# Fitting a nanobody to the end of a KTSC domain

A methionine closes the target sequence, offering a flexible, sulfur-containing side chain just beyond a helix. The target is a KTSC domain-containing protein from the Bacteroidota/Chlorobiota group, and the binder is a nanobody.

Target sequence: MRIINSFIKENIKVTIFDFDLKYVIKFEFGSLEQTYKVDKLEFTNHLDLEEKIDQNFIKSVNKRFDRMSKDLSCLYM

Starting nanobody: QLQLVESGGGLVQAGGSMRLSCAASRNIAQDLVGWHRQAPGKQRELVAKILEGSTDYADSVKGRFTISRDNTKNTVYLQMNSLKVEDTAVYYCAAFVVKELRLYWGQGTQVTVSS

This is the structural model for those sequences.
Amino acid sequence: MRIINSFIKENIKVTIFDFDLKYVIKFEFGSLEQTYKVDKLEFTNHLDLEEKIDQNFIKSVNKRFDRMSKDLSCLYM
Amino acid sequence: QLQLVESGGGLVQAGGSMRLSCAASRNIAQDLVGWHRQAPGKQRELVAKILEGSTDYADSVKGRFTISRDNTKNTVYLQMNSLKVEDTAVYYCAAFVVKELRLYWGQGTQVTVSS
């Protein structure tokens, strides 16, 4: 698995990997991660994919991290 | 950085009531807040917790203790009724801050229930 690009958006680290016939997209927030695998053939290139990771998509990822954080909190209390 | 300050502890007779307060230095409306207690020689135990509108209680305090929250004051309360000598402990407020993935603790307040 090879890293194509990595950047931070709204305190989330986004890493895009080249893996065989797929792009792998990892979103990281502290101890939490979300990972998606998409077919390369559905995108012109990795820049096309990155443009689709827009503000609305990041808001959805953050909303899921908020839920994951609440779930994780139950392991602490 | 979050600060939690407990207050309201002291001496009370068995059967009495007492309300503890946990004042937070900033907004905790979205966070998991809990009251824990530790009696001498015992492990610290969760007493009550609140997340959004959901509450949960240890079996030993169900029906006697009520956790509540006033988000306008950034304060969480523990109303303790029908107190027993067994409730004697240091009571700690804890908050798991969802946006930070971090657990914060207060310094504790002593509750002593006399017979």

Numbering runs sequentially along each chain and follows no antibody scheme. The site comprises that methionine, Met77, the helix face from Asp66 to Tyr76, and a strand-and-loop patch from Phe29 to Leu32. All structures and effects here come from a computational model, so they are plausible but untested predictions. Each step makes one substitution in the reference, the best design so far.

## Around target Met77 and Asp66

Changing framework lysine 49 to isoleucine brings a large predicted loss of affinity. Lys49 donates a hydrogen bond to the backbone of target Met77, whereas the isoleucine variant cannot be placed reliably on the target. A short, branched hydrocarbon probably makes a poor replacement for a long side chain with a polar tip. Lysine stays.

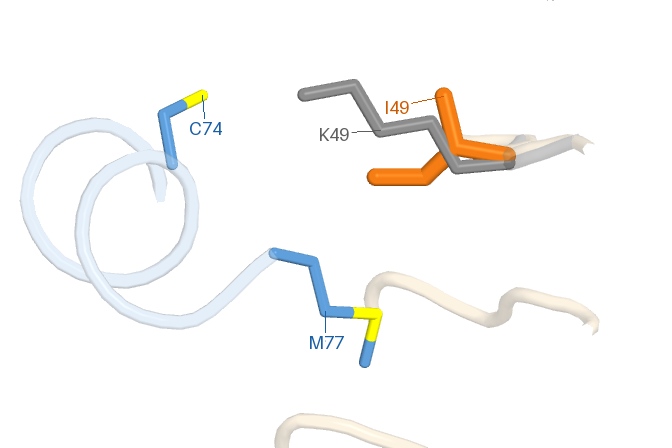
Lysine 49 to isoleucine, overlaid on the reference pose near target Cys74 and Met77, with the old side chain gray, the new one orange and target residues blue. Here and below, any dashes link polar atoms that lie close in one sampled model; the text goes by what most predictions agree on, which may be fewer bonds.

With valine 33 to alanine, in CDR1, predicted affinity is essentially unchanged. Either residue only grazes target Met77, which suggests that valine's extra methyl groups do little at the interface. Binder Leu103 comes to rest against Met77 without evident benefit, and the reference keeps valine.

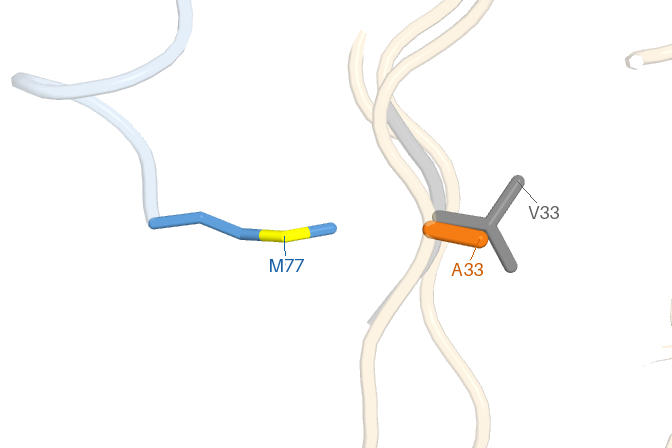
Valine 33 to alanine, beside target Met77.

In CDR3, lysine 99 to tyrosine is predicted to impair binding. Lys99 lies against target Asp66 and forms a salt bridge with it; with tyrosine, the model finds no dependable arrangement of the complex. A neutral ring cannot supply the positive charge, which is the likely cause of the loss. The substitution is dropped.

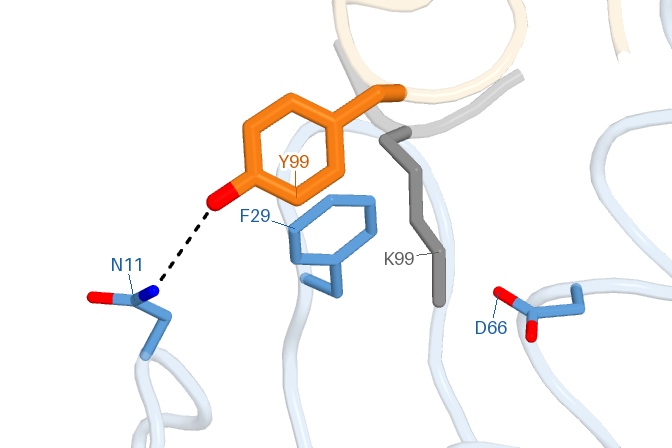
Lysine 99 to tyrosine, with target Asn11, Phe29 and Asp66.

Farther along CDR3, leucine 103 to methionine leaves predicted binding about level. Leucine hardly reaches target Met77, while the longer, unbranched methionine settles against both Tyr76 and Met77. The added contact may be offset by the cost of ordering a flexible side chain. Leu103 remains.

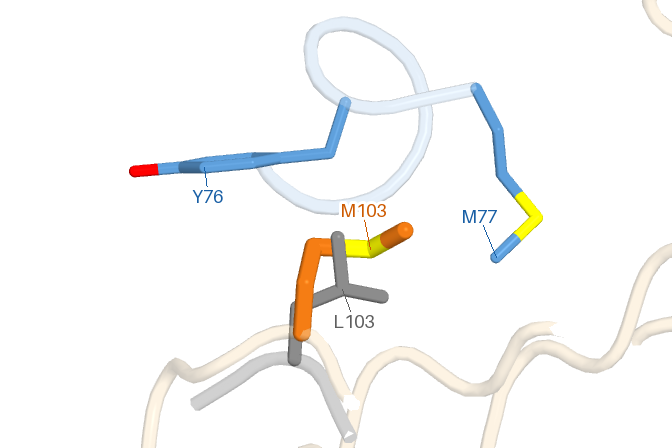
Leucine 103 to methionine, next to target Tyr76 and Met77.

## The helix face and the base of CDR3

The next step changes glutamate 52 to aspartate in CDR2, and predicted affinity rises. Glu52 both leans on target Lys70 and forms a salt bridge with it. Aspartate, shorter by a methylene group, gives up the packing but keeps the bridge. It plausibly holds the same charge pair with less flexibility to lose on binding. Asp52 enters the reference.

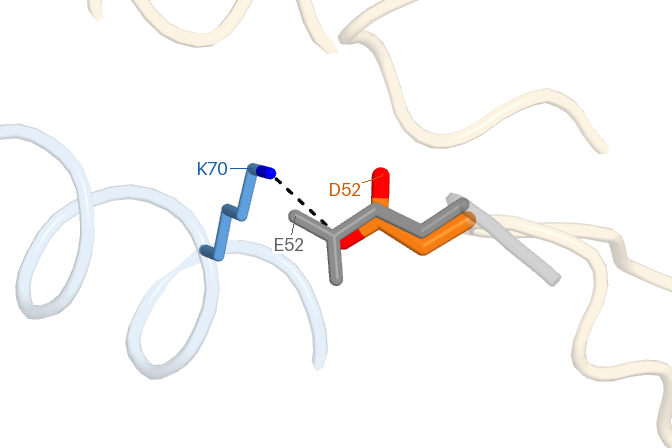
Glutamate 52 to aspartate, facing target Lys70.

On changing phenylalanine 96 to glutamate in CDR3, predicted affinity falls sharply. The phenyl ring covers target Ser73 and Tyr76, and the glutamate variant has no trustworthy bound structure. The likely penalty is twofold: a broad nonpolar surface disappears, and a carboxylate must shed water beside residues that offer no opposite charge. Glutamate is rejected.

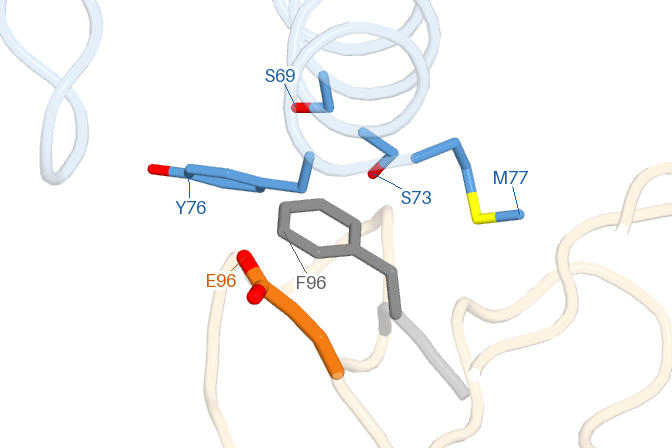
Phenylalanine 96 to glutamate, with target Ser69, Ser73, Tyr76 and Met77.

One position earlier, alanine 95 to glutamate has little effect on predicted binding. Both residues make only glancing contact with target Met77. Side chains alternate direction along an extended backbone, so this one may point away from the surface that residue 96 faces. Alanine is retained.

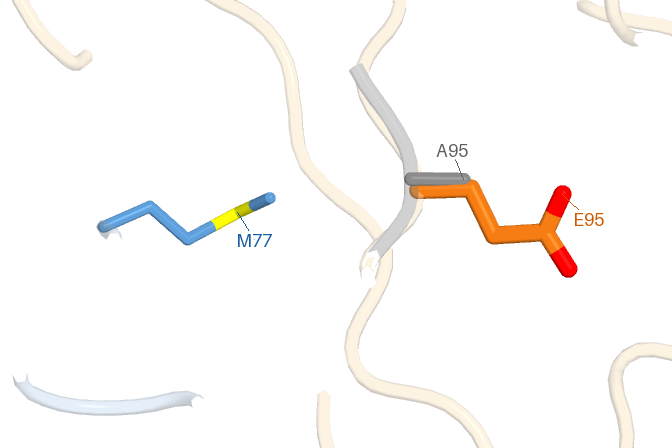
Alanine 95 to glutamate, near target Met77.

Phenylalanine 96 to tryptophan produces a large predicted gain. The indole keeps the contacts with target Ser73 and Tyr76 and extends to Leu72, and Trp96 also hydrogen-bonds to the backbone and side chain of Ser69. A larger ring bearing an NH donor seems well matched to this mixture of hydrophobic residues and serines.

The surroundings shift too. Binder Leu103 now meets target Tyr76 and Met77, binder Leu32 leaves Ser73, and Lys49 loses its hydrogen bond to the Met77 backbone. That bond is thus dispensable in this variant, and may not be the whole explanation for the earlier result at position 49. Trp96 is carried forward with Asp52.

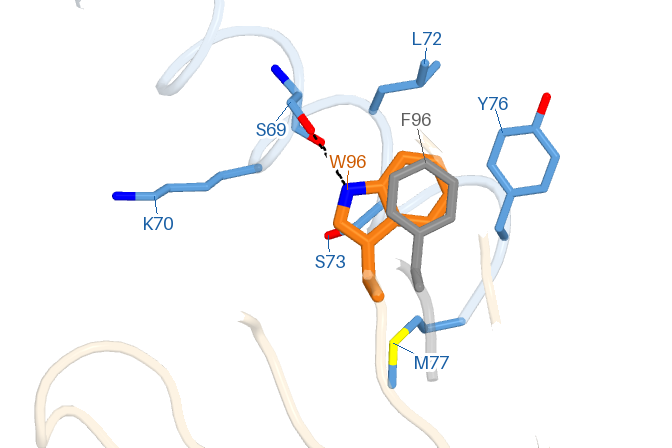
Phenylalanine 96 to tryptophan, among target Ser69, Lys70, Leu72, Ser73, Tyr76 and Met77.

## The Phe29 patch and the chain end

In CDR3, leucine 101 to isoleucine is roughly neutral for predicted affinity. Leucine touches target Phe29, Gly30, Leu32 and Ser69; its isomer keeps only Phe29 and Leu32. These hydrophobic partners may therefore supply most of what the position contributes. The reference keeps Leu101.

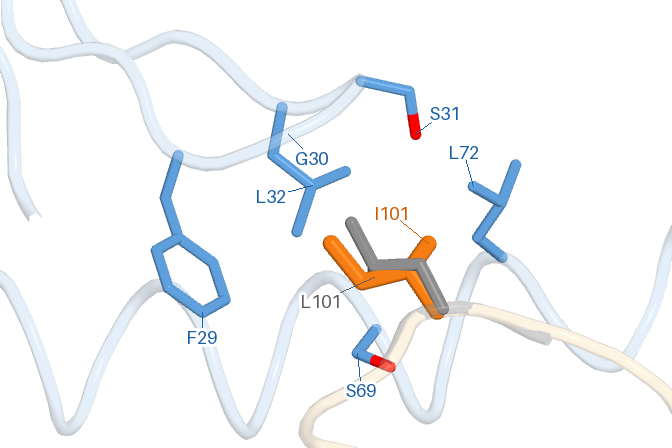
Leucine 101 to isoleucine, with target Phe29, Gly30, Ser31, Leu32, Ser69 and Leu72.

At the start of CDR3, alanine 94 to isoleucine yields no clear predicted gain or loss. Alanine scarcely meets target Met77, and isoleucine is large enough to press against it. As at position 103, more nonpolar contact with this methionine does not appear sufficient to help. Ala94 stays.

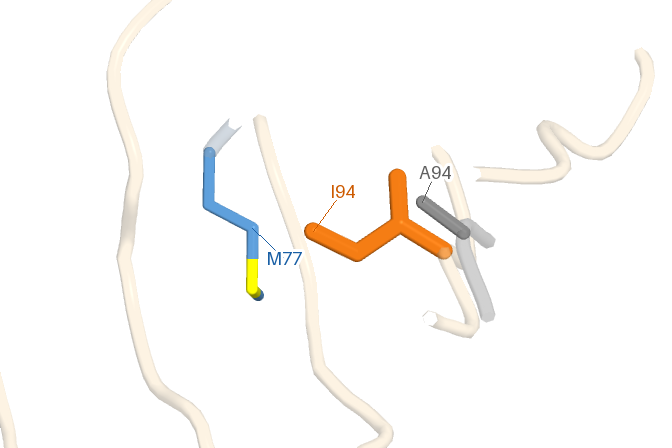
Alanine 94 to isoleucine, beside target Met77.

Glycine 34 to aspartate, at the end of CDR1, is predicted to impair binding severely. Glycine is only marginally in touch with target Met77, and the aspartate variant has no well-defined position on the target. The substitution may force both bulk and charge into a space suited to neither, or it may disturb the nanobody's own backbone. It is set aside.

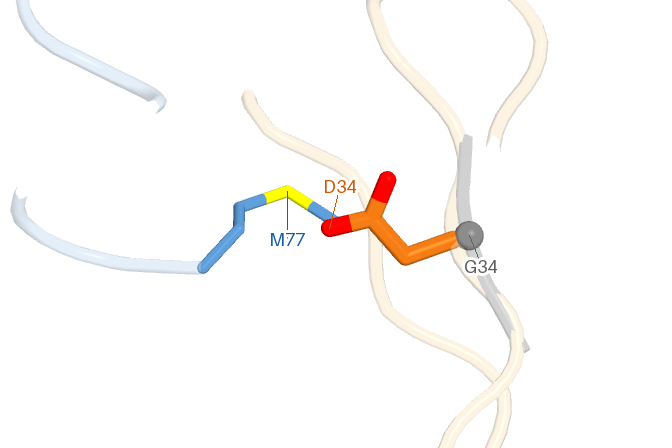
Glycine 34 to aspartate, overlaid on the reference pose near target Met77.

## From Asp66 and Lys70 to Met77

Valine 98 to arginine, in CDR3, causes a large predicted loss. Val98 nestles against target Asp66 and Lys70, a helical turn apart, while its backbone hydrogen-bonds to Ser69. Arginine preserves that bond and adds one to the Asp66 backbone, but the packing disappears, as does the salt bridge from binder Asp52 to Lys70. A long cation may crowd or repel the target's lysine. Valine is kept.

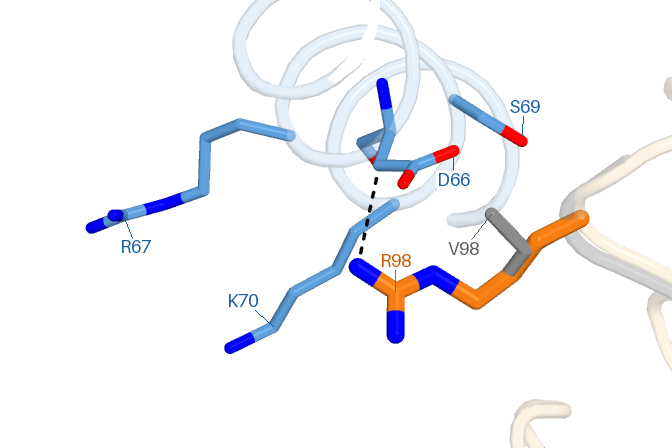
Valine 98 to arginine, with target Asp66, Arg67, Ser69 and Lys70.

With lysine 99 to glutamate, predicted affinity falls. The salt bridge to target Asp66 is gone, and the glutamate merely brushes Phe29. Since neutral tyrosine and acidic glutamate both fare worse than lysine, the simplest inference is that this position benefits from a positive charge opposite Asp66. Lys99 remains.

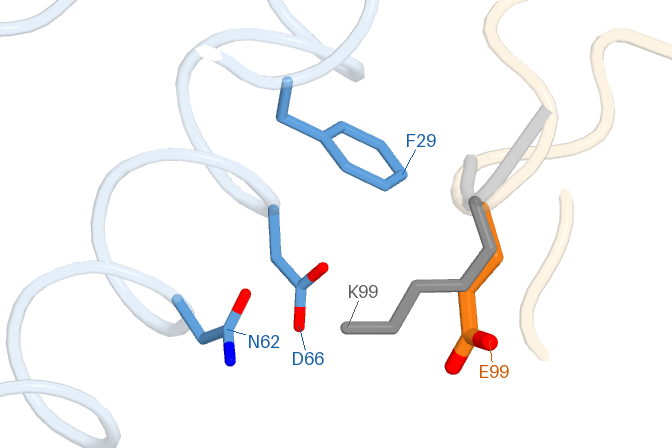
Lysine 99 to glutamate, with target Phe29, Asn62 and Asp66.

Back in CDR1, glycine 34 to isoleucine gives a predicted loss. Isoleucine makes real contact with target Met77, which glycine hardly does, so the contacts alone do not explain the result. Taken with the larger loss for aspartate, it suggests that a side chain is hard to accommodate here, especially a charged one. Glycine is retained.

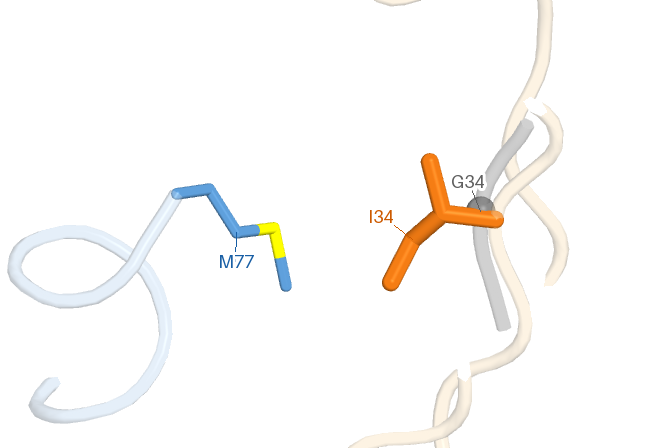
Glycine 34 to isoleucine, next to target Met77.

When the substitution is valine 98 to lysine, predicted affinity falls steeply. The new lysine lies against target Asp66 and forms a salt bridge with it, but gives up valine's contact with Lys70 and backbone hydrogen bond to Ser69. The bridges from binder Asp52 to Lys70 and from binder Lys99 to Asp66 also vanish. The new charge pair appears to form at the expense of the existing network, and Val98 stays.

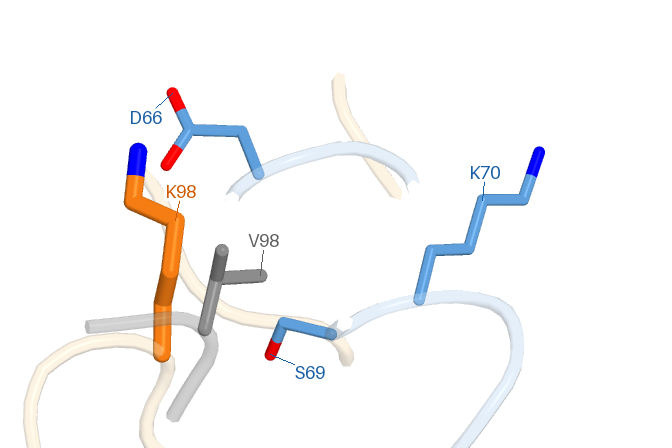
Valine 98 to lysine, with target Asp66, Ser69 and Lys70.

## CDR1 and CDR2 along the helix

Changing the binder's leucine 32 to histidine, in CDR1, is predicted to improve binding. In the reference, leucine rests on target Met77 alone. Histidine keeps that contact, reaches Ser73 and hydrogen-bonds to it, so a flat ring with polar nitrogens seems to suit the boundary between a methionine and a serine. Nearby, binder Lys49 gains contact with Met77 as Leu103 loses it. His32 joins the reference.

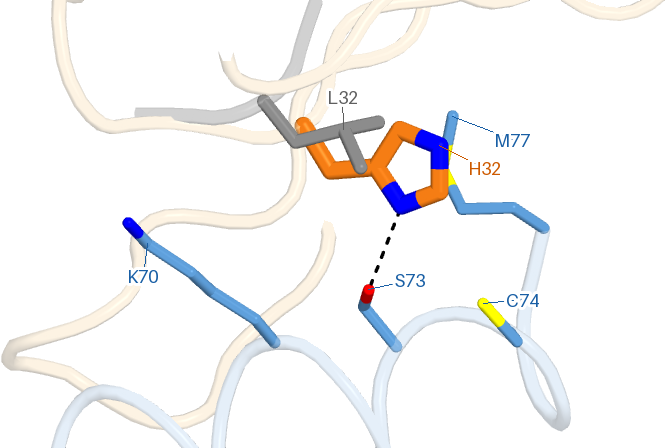
Binder leucine 32 to histidine, with target Lys70, Ser73, Cys74 and Met77.

In CDR2, leucine 51 to isoleucine brings a predicted loss. Both isomers lie against target Lys70, but in the variant binder Lys49 no longer rests on Met77. Branching closer to the backbone may shift neighbouring side chains, although so small a change in contacts leaves the cause uncertain. Leucine is kept.

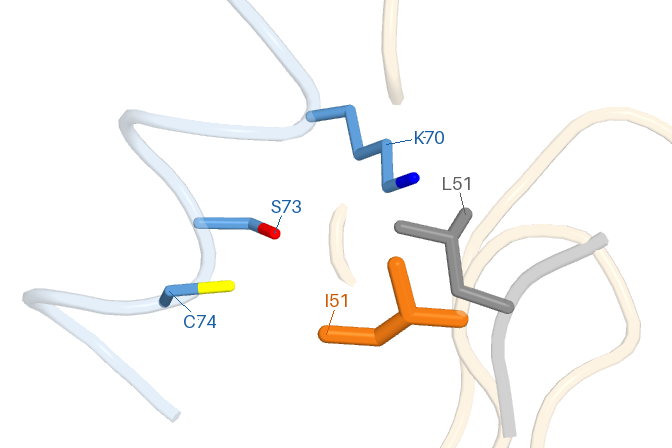
Leucine 51 to isoleucine, with target Lys70, Ser73 and Cys74.

## The whole interface

The best design combines glutamate 52 to aspartate, phenylalanine 96 to tryptophan and leucine 32 to histidine. Its interface is modelled with confidence, and it shows a large predicted gain over the starting nanobody.

Final sequence: QLQLVESGGGLVQAGGSMRLSCAASRNIAQDHVGWHRQAPGKQRELVAKILDGSTDYADSVKGRFTISRDNTKNTVYLQMNSLKVEDTAVYYCAAWVVKELRLYWGQGTQVTVSS

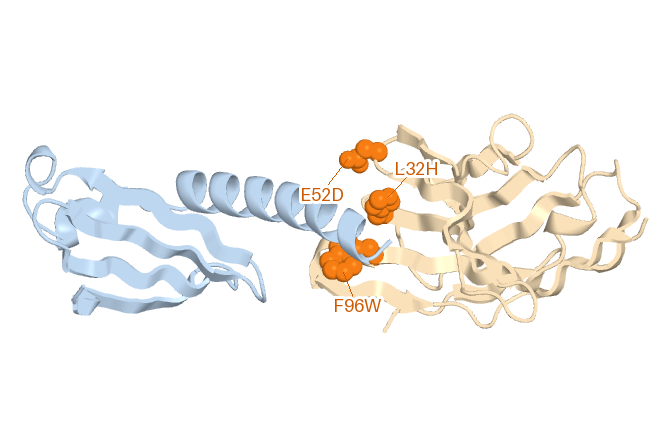
The final complex, with the target pale blue, the binder pale orange and the side chains that differ from the start shown as orange spheres.

The predictions favor a binder that matches the mixed chemistry of the target's helix. Position 96 does best with tryptophan, which covers target Leu72, Ser73 and Tyr76 while hydrogen-bonding to Ser69. Histidine at binder position 32 similarly combines packing with a hydrogen bond, between Ser73 and Met77. The helix's charges call for opposite partners: a short acid at position 52 for Lys70, and lysine at position 99 for Asp66. Between those target charges, a compact, uncharged valine at position 98 is preferred.

Around this core, the model favors lysine at binder position 49, leucine at 51 and glycine at 34, and accepts either leucine or isoleucine at 101 against the Phe29 patch. Extra hydrophobic contact with Met77 from position 94 or 103 earns no predicted benefit. The changes to avoid are an acid at 96, a long cation at 98, removal of the positive charge at 99, bulk or negative charge at 34, and isoleucine at 49 or 51.